The starting design was a 75-residue minibinder against an SRPBCC family protein from Dermacoccaceae. All poses, contacts and binding outcomes described here came from computation, and none was measured.

Target sequence: MCCKLLGWSVAPSVEHPPSRRASAVNSFSARNVSEETVPYDVDALWEVLTDAKTLQKLTPLVHRITPDGDRWLWEMTSVPVLNQKFKPVFTALMDFDPKKGISYSHDPARSDELVAVDGIYTLTPVDGGTHLSIDIDITARMPFPKIMGPAVRTAMTVVMTQMGNGFARNLDKHLR

Starting design: MIEEELEKFKKRLKKLIKENSKNISPISRASIDALLEILEYFVDSGEFTDDNLDAFEDFQEFIYNKAAEILKKDQ

A model of the two together, with the target as the first chain:
């Protein structure tokens, strides 16, 4: 087990090579497209998906969501990637189409943020519940060379998928 | 229980890696190391308890299948 002991993930910082050969900051993107029919009506889902406090509670790895009108600041917990720790912080412009959909777009005024999240949630009432469709893009700037892209994107995809699975479990408990 | 299941999974993953070690590229190895790093992170965060052990087993299988896909592409 390479990281079971707390020391492995926190003890060694990635040692930067000399600045003349330093790994540049590069962008890595991952997309998560999923859909699921849940046995809850659209009104119940809407209340959860539009309430920052509830989203903060139910979404794994979210430390804090701070809404300022339609501009929501998302602060995530630190996530290890290839022996480095990253704390994603991003500002999303939220666009709410009542009980039909939610769009996220990264605030272009916050180009200083290392993470950008863009996505769409779509809600469709069906017999016995709601069909929920999710399409989310994440772009992260990290100090890894481009050749490491497959490893970085693999980590991003797994984190996104497991956050979604954890949210689904927590949502189920919340709405029962 | 979660720690026991994690140790069993790590042995299973190490066996998979060993069986394919002749053909593993450095990038593929880094990808698999990242998978285990993330799995351990979710365990350490408290996301999995005895109440959702089946979800942890599902996550382990997801990770294992990703590792197997990575190794298959190296062949």
């Amino acid at each position: 087990m390479c990281c079971k002991l707390l020391g492995w993930s926190v003890a060694p910082s990635v040692e930067h090579p000399p600045s003349r050969r330093a790994s540049a900051v590069n962008s890595f993107s991952a997309r998560n497209v999923s859909e699921e029919t849940v046995p809850y009506d659209v009104d119940a889902l809407w209340e959860v998906l539009t309430d920052a406090k509830t989203l903060q509670k139910l979404t794994p790895l979210v430390h804090r969501i701070t809404p300022d009108g339609d501009r929501w600041l998302w602060e995530m917990t630190s996530v290890p990637v290839l022996n480095q720790k990253f704390k994603p912080v991003f500002t999303a412009l939220m666009d709410f189409d009542p009980k039909k959909g939610i769009s996220y777009s990264h605030d272009p005024a916050r180009s200083d943020e290392l993470v950008a999240v863009d996505g769409i949630y779509t809600l469709t009432p069906v017999d016995g519940g709601t069909h929920l469709s999710i399409d989310i893009d994440i772009t992260a700037r990290m100090p890894f060379p481009k050749i490491m892209g497959p490893a970085v994107r693999t980590a991003m995809t797994v984190v996104m998928t497991q956050m979604g699975n954890g949210f689904a479990r927590n949502l189920d408990k919340h709405l029962r | 229980m979660i720690e026991e299941e994690l140790e069993k999974f790590k042995k299973r993953l190490k066996k998979l890696i060993k069986e394919n070690s002749k053909n593993i590229s450095p990038i593929s190895r880094a990808s698999i190391d990242a998978l285990l790093e993330i799995l351990e992170y979710f365990v350490d965060s408290g996301e999995f308890t005895d109440d959702n052990l089946d979800a942890f087993e599902d996550f382990q299988e997801f990770i294992y299948n990703k590792a197997a896909e990575i190794l298959k592409k190296d062949q």

The binder's second and third helices lay against a largely nonpolar stretch of target helix, from I147 to R169. Its second helix also reached the target's L61 and the segment from T77 to N83. Each mutant was built on the current lead, at first the starting design, and compared with it.

I27L changed a second-helix residue that rested against the target's I147, M148 and P150. If this swap were made, predicted binding would probably be untouched. Leucine kept M148 and P150 but let go of I147, suggesting that either nonpolar shape suited the site. The swap was not kept.

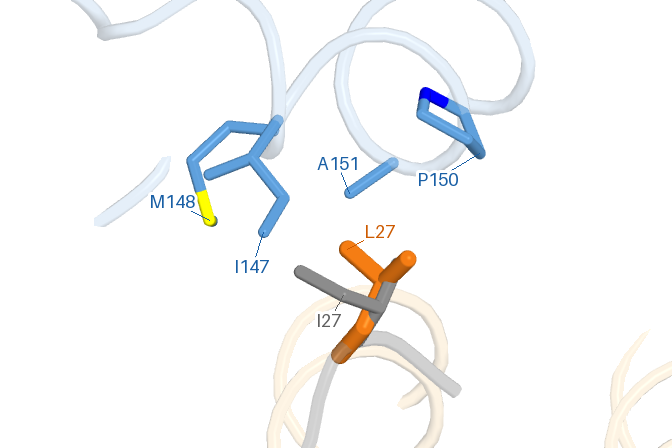
I27L near target I147, M148, P150 and A151, with the old side chain gray, the new one orange and the target's residues blue. These views use one predicted model apiece and draw its polar contacts as dashes; a bond that most other predictions lack is treated as absent in the text.

S31D replaced a serine that sat against the target's A151. Probably, it left the binder holding far less tightly in the model. No reliable pose emerged, perhaps because a carboxylate is costly to bury against a nonpolar helix surface.

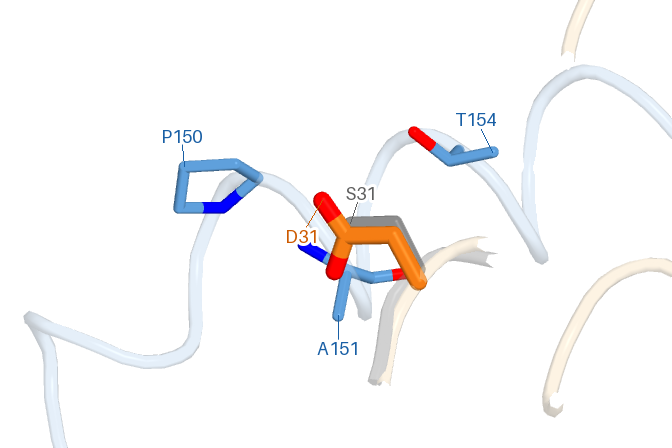
S31D laid onto the earlier pose, with target P150, A151 and T154.

F42L changed a second-helix ring touching the target's L61 and Q162: likely a better binder than the current lead, by prediction. Leucine kept both partners, and the binder's F48 came into contact with Q162, although its Y41 lost some contact with target S78. The smaller side chain may have let the neighboring loop settle closer. This mutant became the current lead.

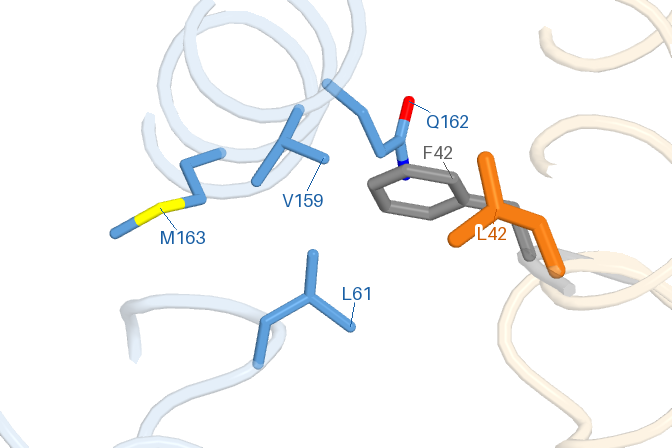
F42L with target L61, V159, Q162 and M163.

I38Y+D58L altered an isoleucine nestled against the target's A155, V158 and V159, and a third-helix aspartate with no lasting target contact. With these swaps, predicted binding would probably be badly compromised. Tyrosine left A155 and reached P80 and Q162, while L58 stayed off the target. The binder's E37 lost its packing against target P80 and V81, and its E47 left target P60. The ring may have crowded the interface, though neither swap was tried alone.

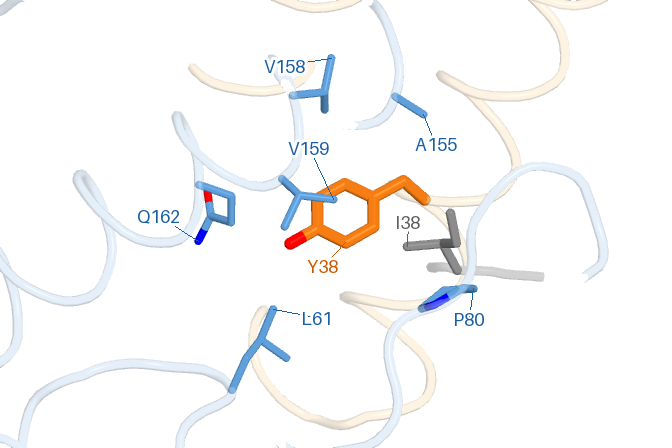
I38Y with target P80, A155, V158, V159 and Q162.

I38W+E47M changed the same isoleucine and a loop glutamate then touching the target's P60 and L61. The pair probably left predicted binding far weaker. The complex could not be modelled with confidence. A second large aromatic at position 38 again suggested crowding, but E47M may have contributed.

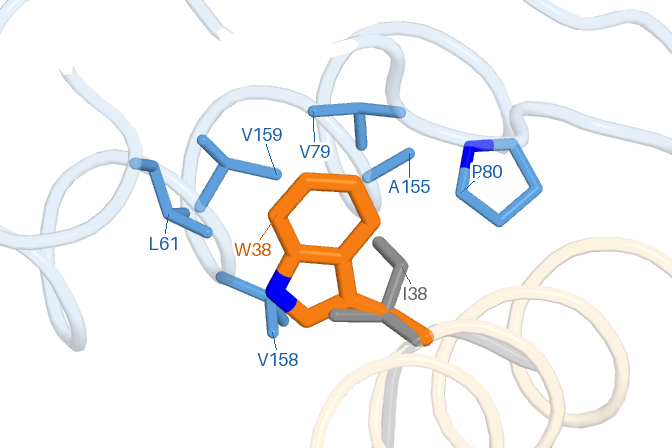
I38W laid onto the earlier pose, with target L61, P80, A155, V158 and V159.

Y41W+A68K replaced a tyrosine that touched the target's P80 and hydrogen-bonded to the backbone of S78, plus an alanine away from the interface. The prediction: likely a better binder than the current lead. Tryptophan gave up the hydrogen bond but spread across L61, V79 and P80, while K68 made no lasting contact. The binder's E37 and E47 lost contact with target V81 and P60, respectively. Broader nonpolar coverage plausibly explained the gain, though the swaps were not separated. Both entered the current lead.

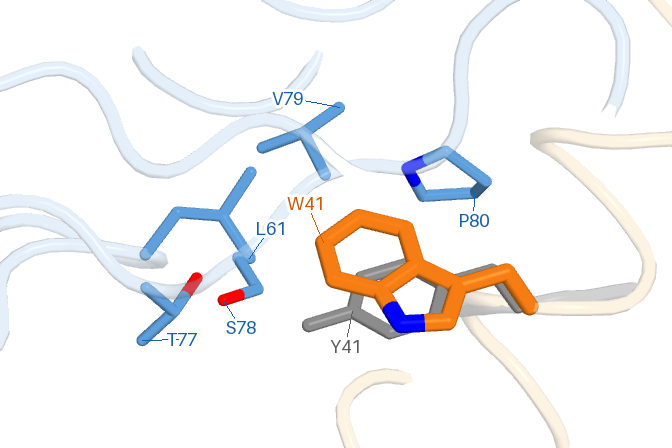
Y41W with target L61, T77, S78, V79 and P80.

W41K+E47S removed that tryptophan from the target's L61, V79 and P80, and shortened the glutamate beside L61. If both were made, modelled binding would probably be severely compromised. No dependable pose was found. Trading a broad ring for a flexible, charged chain on a nonpolar patch seemed the likelier cause, although E47S could not be excluded.

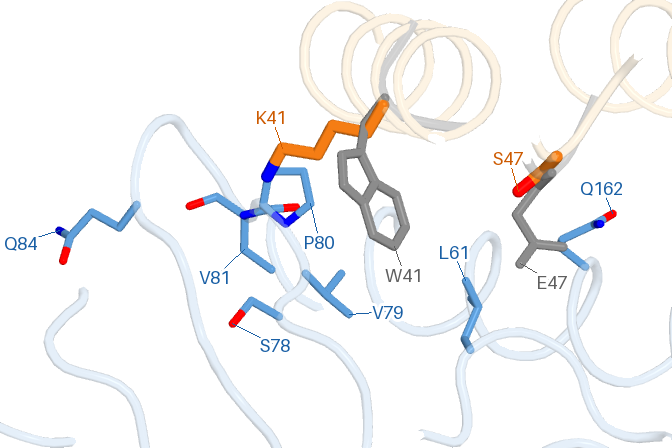
W41K+E47S laid onto the earlier pose, with target L61, S78, V79, P80 and Q162.

L35F+E37D changed two second-helix residues. The leucine lay against the target's T154 and V158, and the glutamate touched P80 and L82 while hydrogen-bonding to the backbone of L82 and N83. Probably, the pair left the binder gripping much less tightly in the model. Phenylalanine kept the leucine's partners, but aspartate only grazed P80 and L82 and made neither hydrogen bond. One methylene shorter, it apparently could not reach the backbone. The larger ring at 35 may also have cost something.

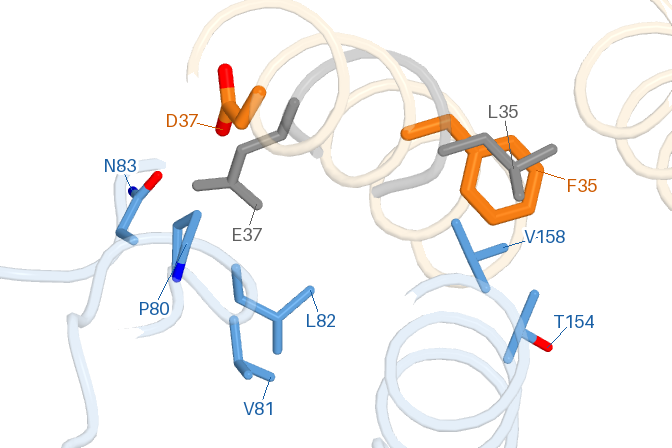
L35F+E37D with target P80, L82, N83, T154 and V158.

S31D was tried on the current lead, where the serine both touched the target's A151 and hydrogen-bonded to its backbone. The computed outcome: likely a far poorer binder. Aspartate contacted P150, A151 and T154 and hydrogen-bonded to T154, but the binder moved on the target. The new contacts apparently did not make up for placing an acid there.

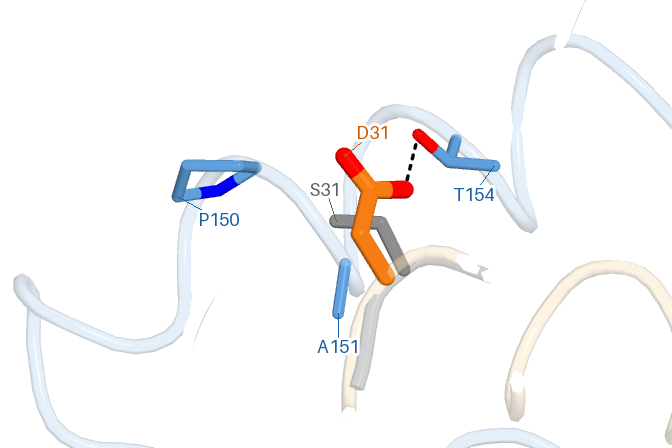
S31D with target P150, A151 and T154.

A30M lengthened a second-helix alanine that only brushed the target's L82, M148 and A151. With this swap, predicted binding would probably be unchanged. Methionine made fuller contact with the same residues, and the contacts did not explain why that brought no gain. It was not carried forward.

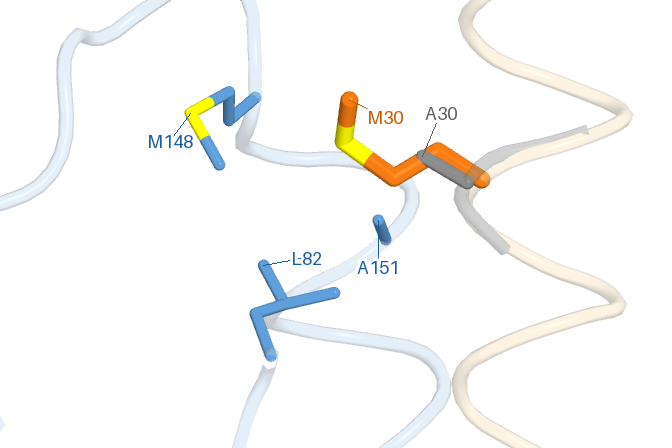
A30M with target L82, M148 and A151.

I27L+E37A changed the isoleucine on the target's M148 and P150, and the glutamate bonded to the backbone of L82 and N83. Together they probably left predicted binding much weaker. Leucine kept its partners, but alanine lost hold of the target and the binder changed position. Since I27L alone had been neutral in the starting design, the loss of the glutamate's anchoring bonds was the probable cause.

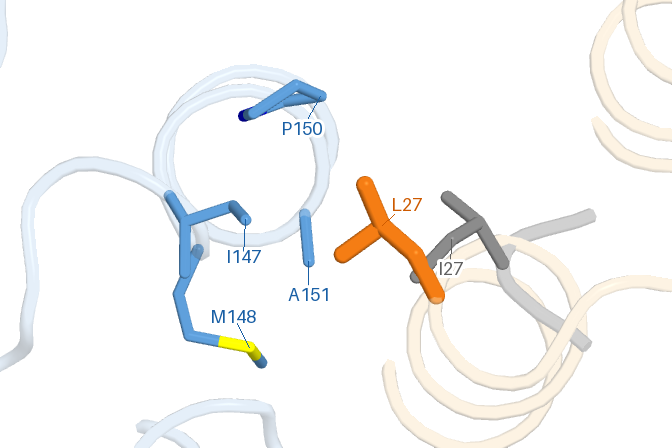
I27L with target I147, M148, P150 and A151.

S31R replaced the serine hydrogen-bonded to the target's A151: likely on par with the current lead in predicted binding. Arginine touched P150 and A151 and hydrogen-bonded to T154, and the binder's I38 gained target P80. Aspartate had also bonded to T154, so its trouble was probably a negative charge held close to the surface, whereas arginine's long chain could carry its charge toward solvent. Serine stayed.

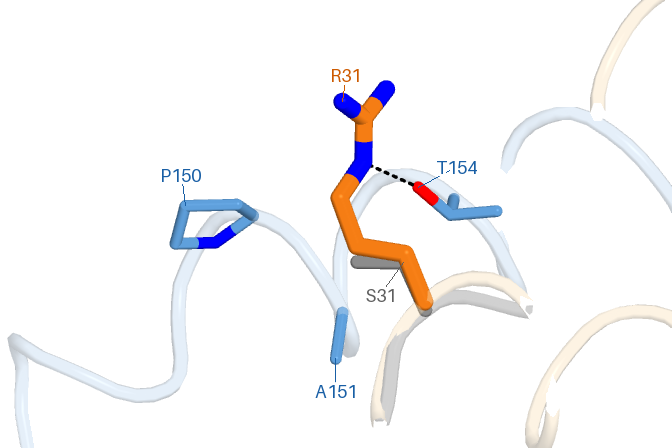
S31R with target P150, A151 and T154.

I27T+A55V altered the isoleucine against the target's M148 and P150, and a third-helix alanine against R169. If these were made, computed binding would probably be heavily compromised. Threonine kept only P150, and valine still met R169. At the target's Q162, the binder's F48 lost contact while its E47 gained a hydrogen bond. Lost nonpolar cover at 27, or a bulkier, less helix-friendly residue at 55, could each have been responsible.

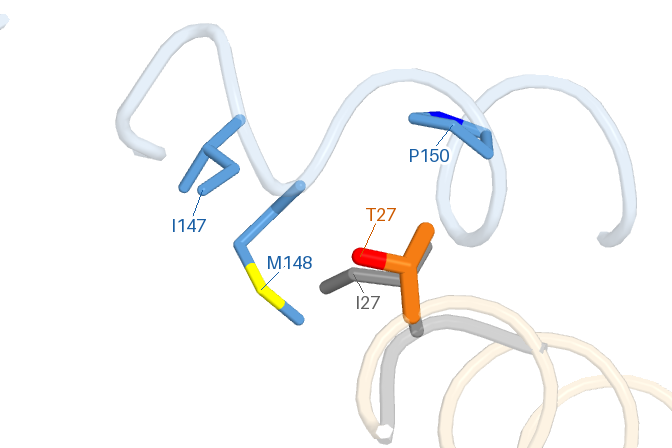
I27T with target I147, M148 and P150.

E47Q neutralized the loop glutamate beside the target's L61. It probably left the binder holding just as tightly in the model. Glutamine made the same contact, suggesting that the charge mattered little in this lead. The swap was not adopted.

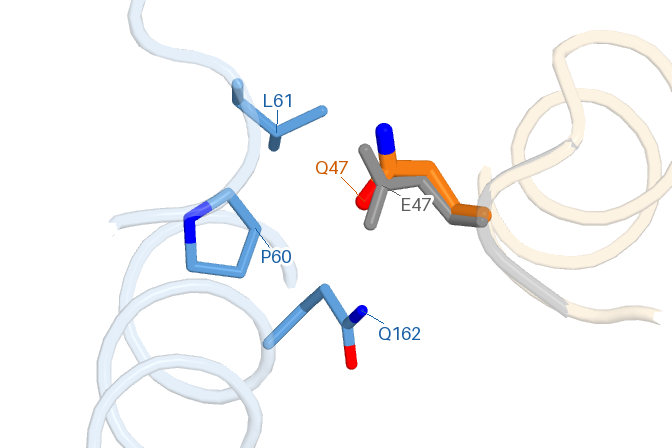
E47Q with target P60, L61 and Q162.

F48E replaced the loop phenylalanine resting on the target's Q162: likely a much poorer binder than the current lead, according to the prediction. No trustworthy pose remained. The ring may have both covered Q162 and braced the binder's loop, jobs a charged side chain would do poorly.

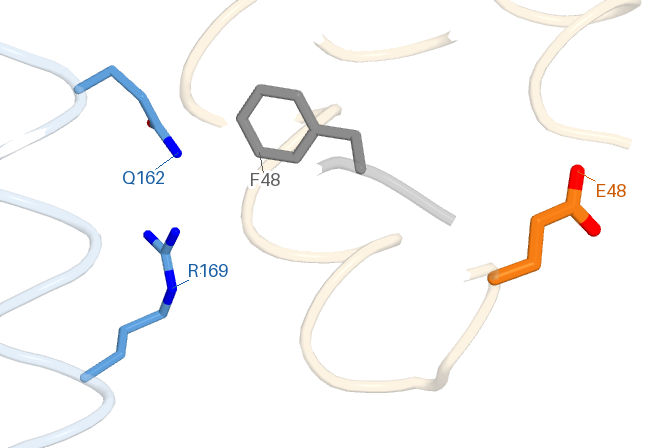
F48E laid onto the earlier pose, with target Q162 and R169.

F48Y+I70N changed that same ring and a third-helix isoleucine that just grazed the target's T154. With both swaps, predicted binding would probably be compromised. Tyrosine stayed on Q162 and added a hydrogen bond to it, while asparagine still only grazed T154. The contacts did not account for the decline. A partly buried hydroxyl or asparagine's poor fit in helices might have.

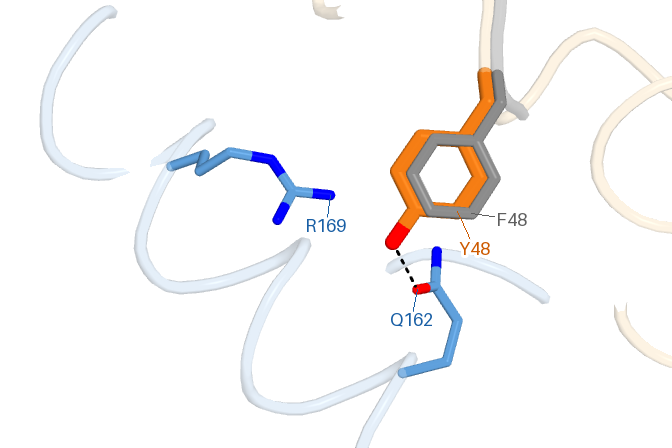
F48Y with target Q162 and R169.

L35M changed the leucine lying against the target's T154 and V158. Probably, it left the binder holding more tightly in the model. Methionine kept the same partners, and the binder's I63 lost contact with target V158. An unbranched, flexible chain may have fitted the helix surface better, though the contacts alone did not show why. This mutant became the current lead.

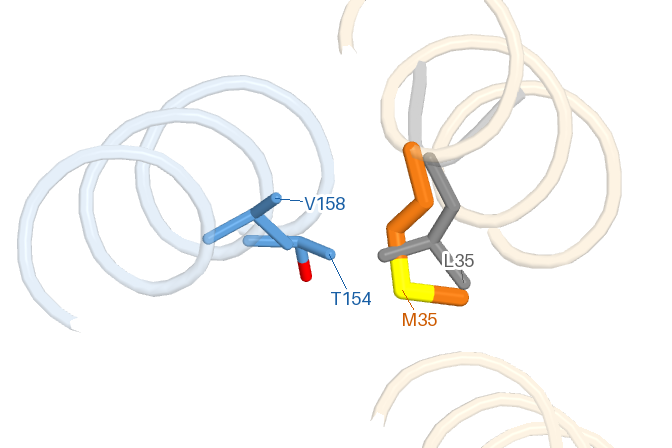
L35M with target T154 and V158.

The best design overall carried L35M+Y41W+F42L+A68K. It was predicted to bind far better than the starting design, with a confidently modelled interface.

Final design: MIEEELEKFKKRLKKLIKENSKNISPISRASIDAMLEILEWLVDSGEFTDDNLDAFEDFQEFIYNKAKEILKKDQ

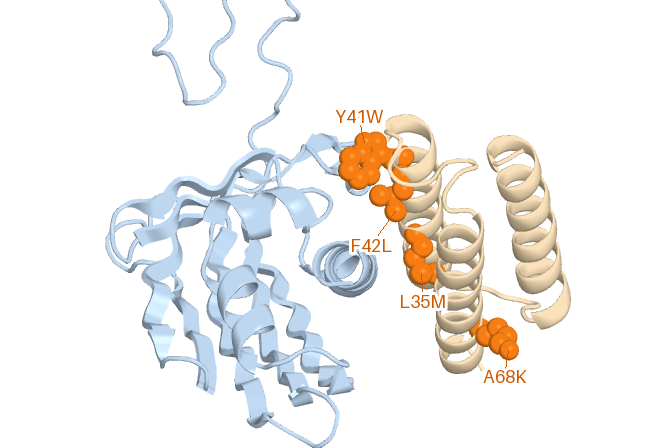
The final complex, with the target pale blue, the binder pale orange and the side chains that differ from the start as orange spheres.

The predictions favored nonpolar side chains of moderate size along the target helix: isoleucine or leucine at binder position 27 against M148 and P150, methionine at 35 against T154 and V158, isoleucine at 38 against A155, V158 and V159, and leucine at 42 beside Q162. They favored a broad ring at 41 over the target's L61, V79 and P80, phenylalanine at 48 on Q162, and a glutamate at 37 long enough to reach the backbone of L82 and N83. The binder's F59 and F62 covered target V158 and T161 but were never varied.

Position 31 tolerated serine or arginine, 30 accepted methionine, and 47 accepted glutamine. The clearest things to avoid in the predictions were aspartate at 31, glutamate at 48 and a shortened side chain at 37. Large aromatics at 38, lysine at 41, and threonine at 27 or valine at 55 also looked unfavorable, though each was seen only alongside another swap.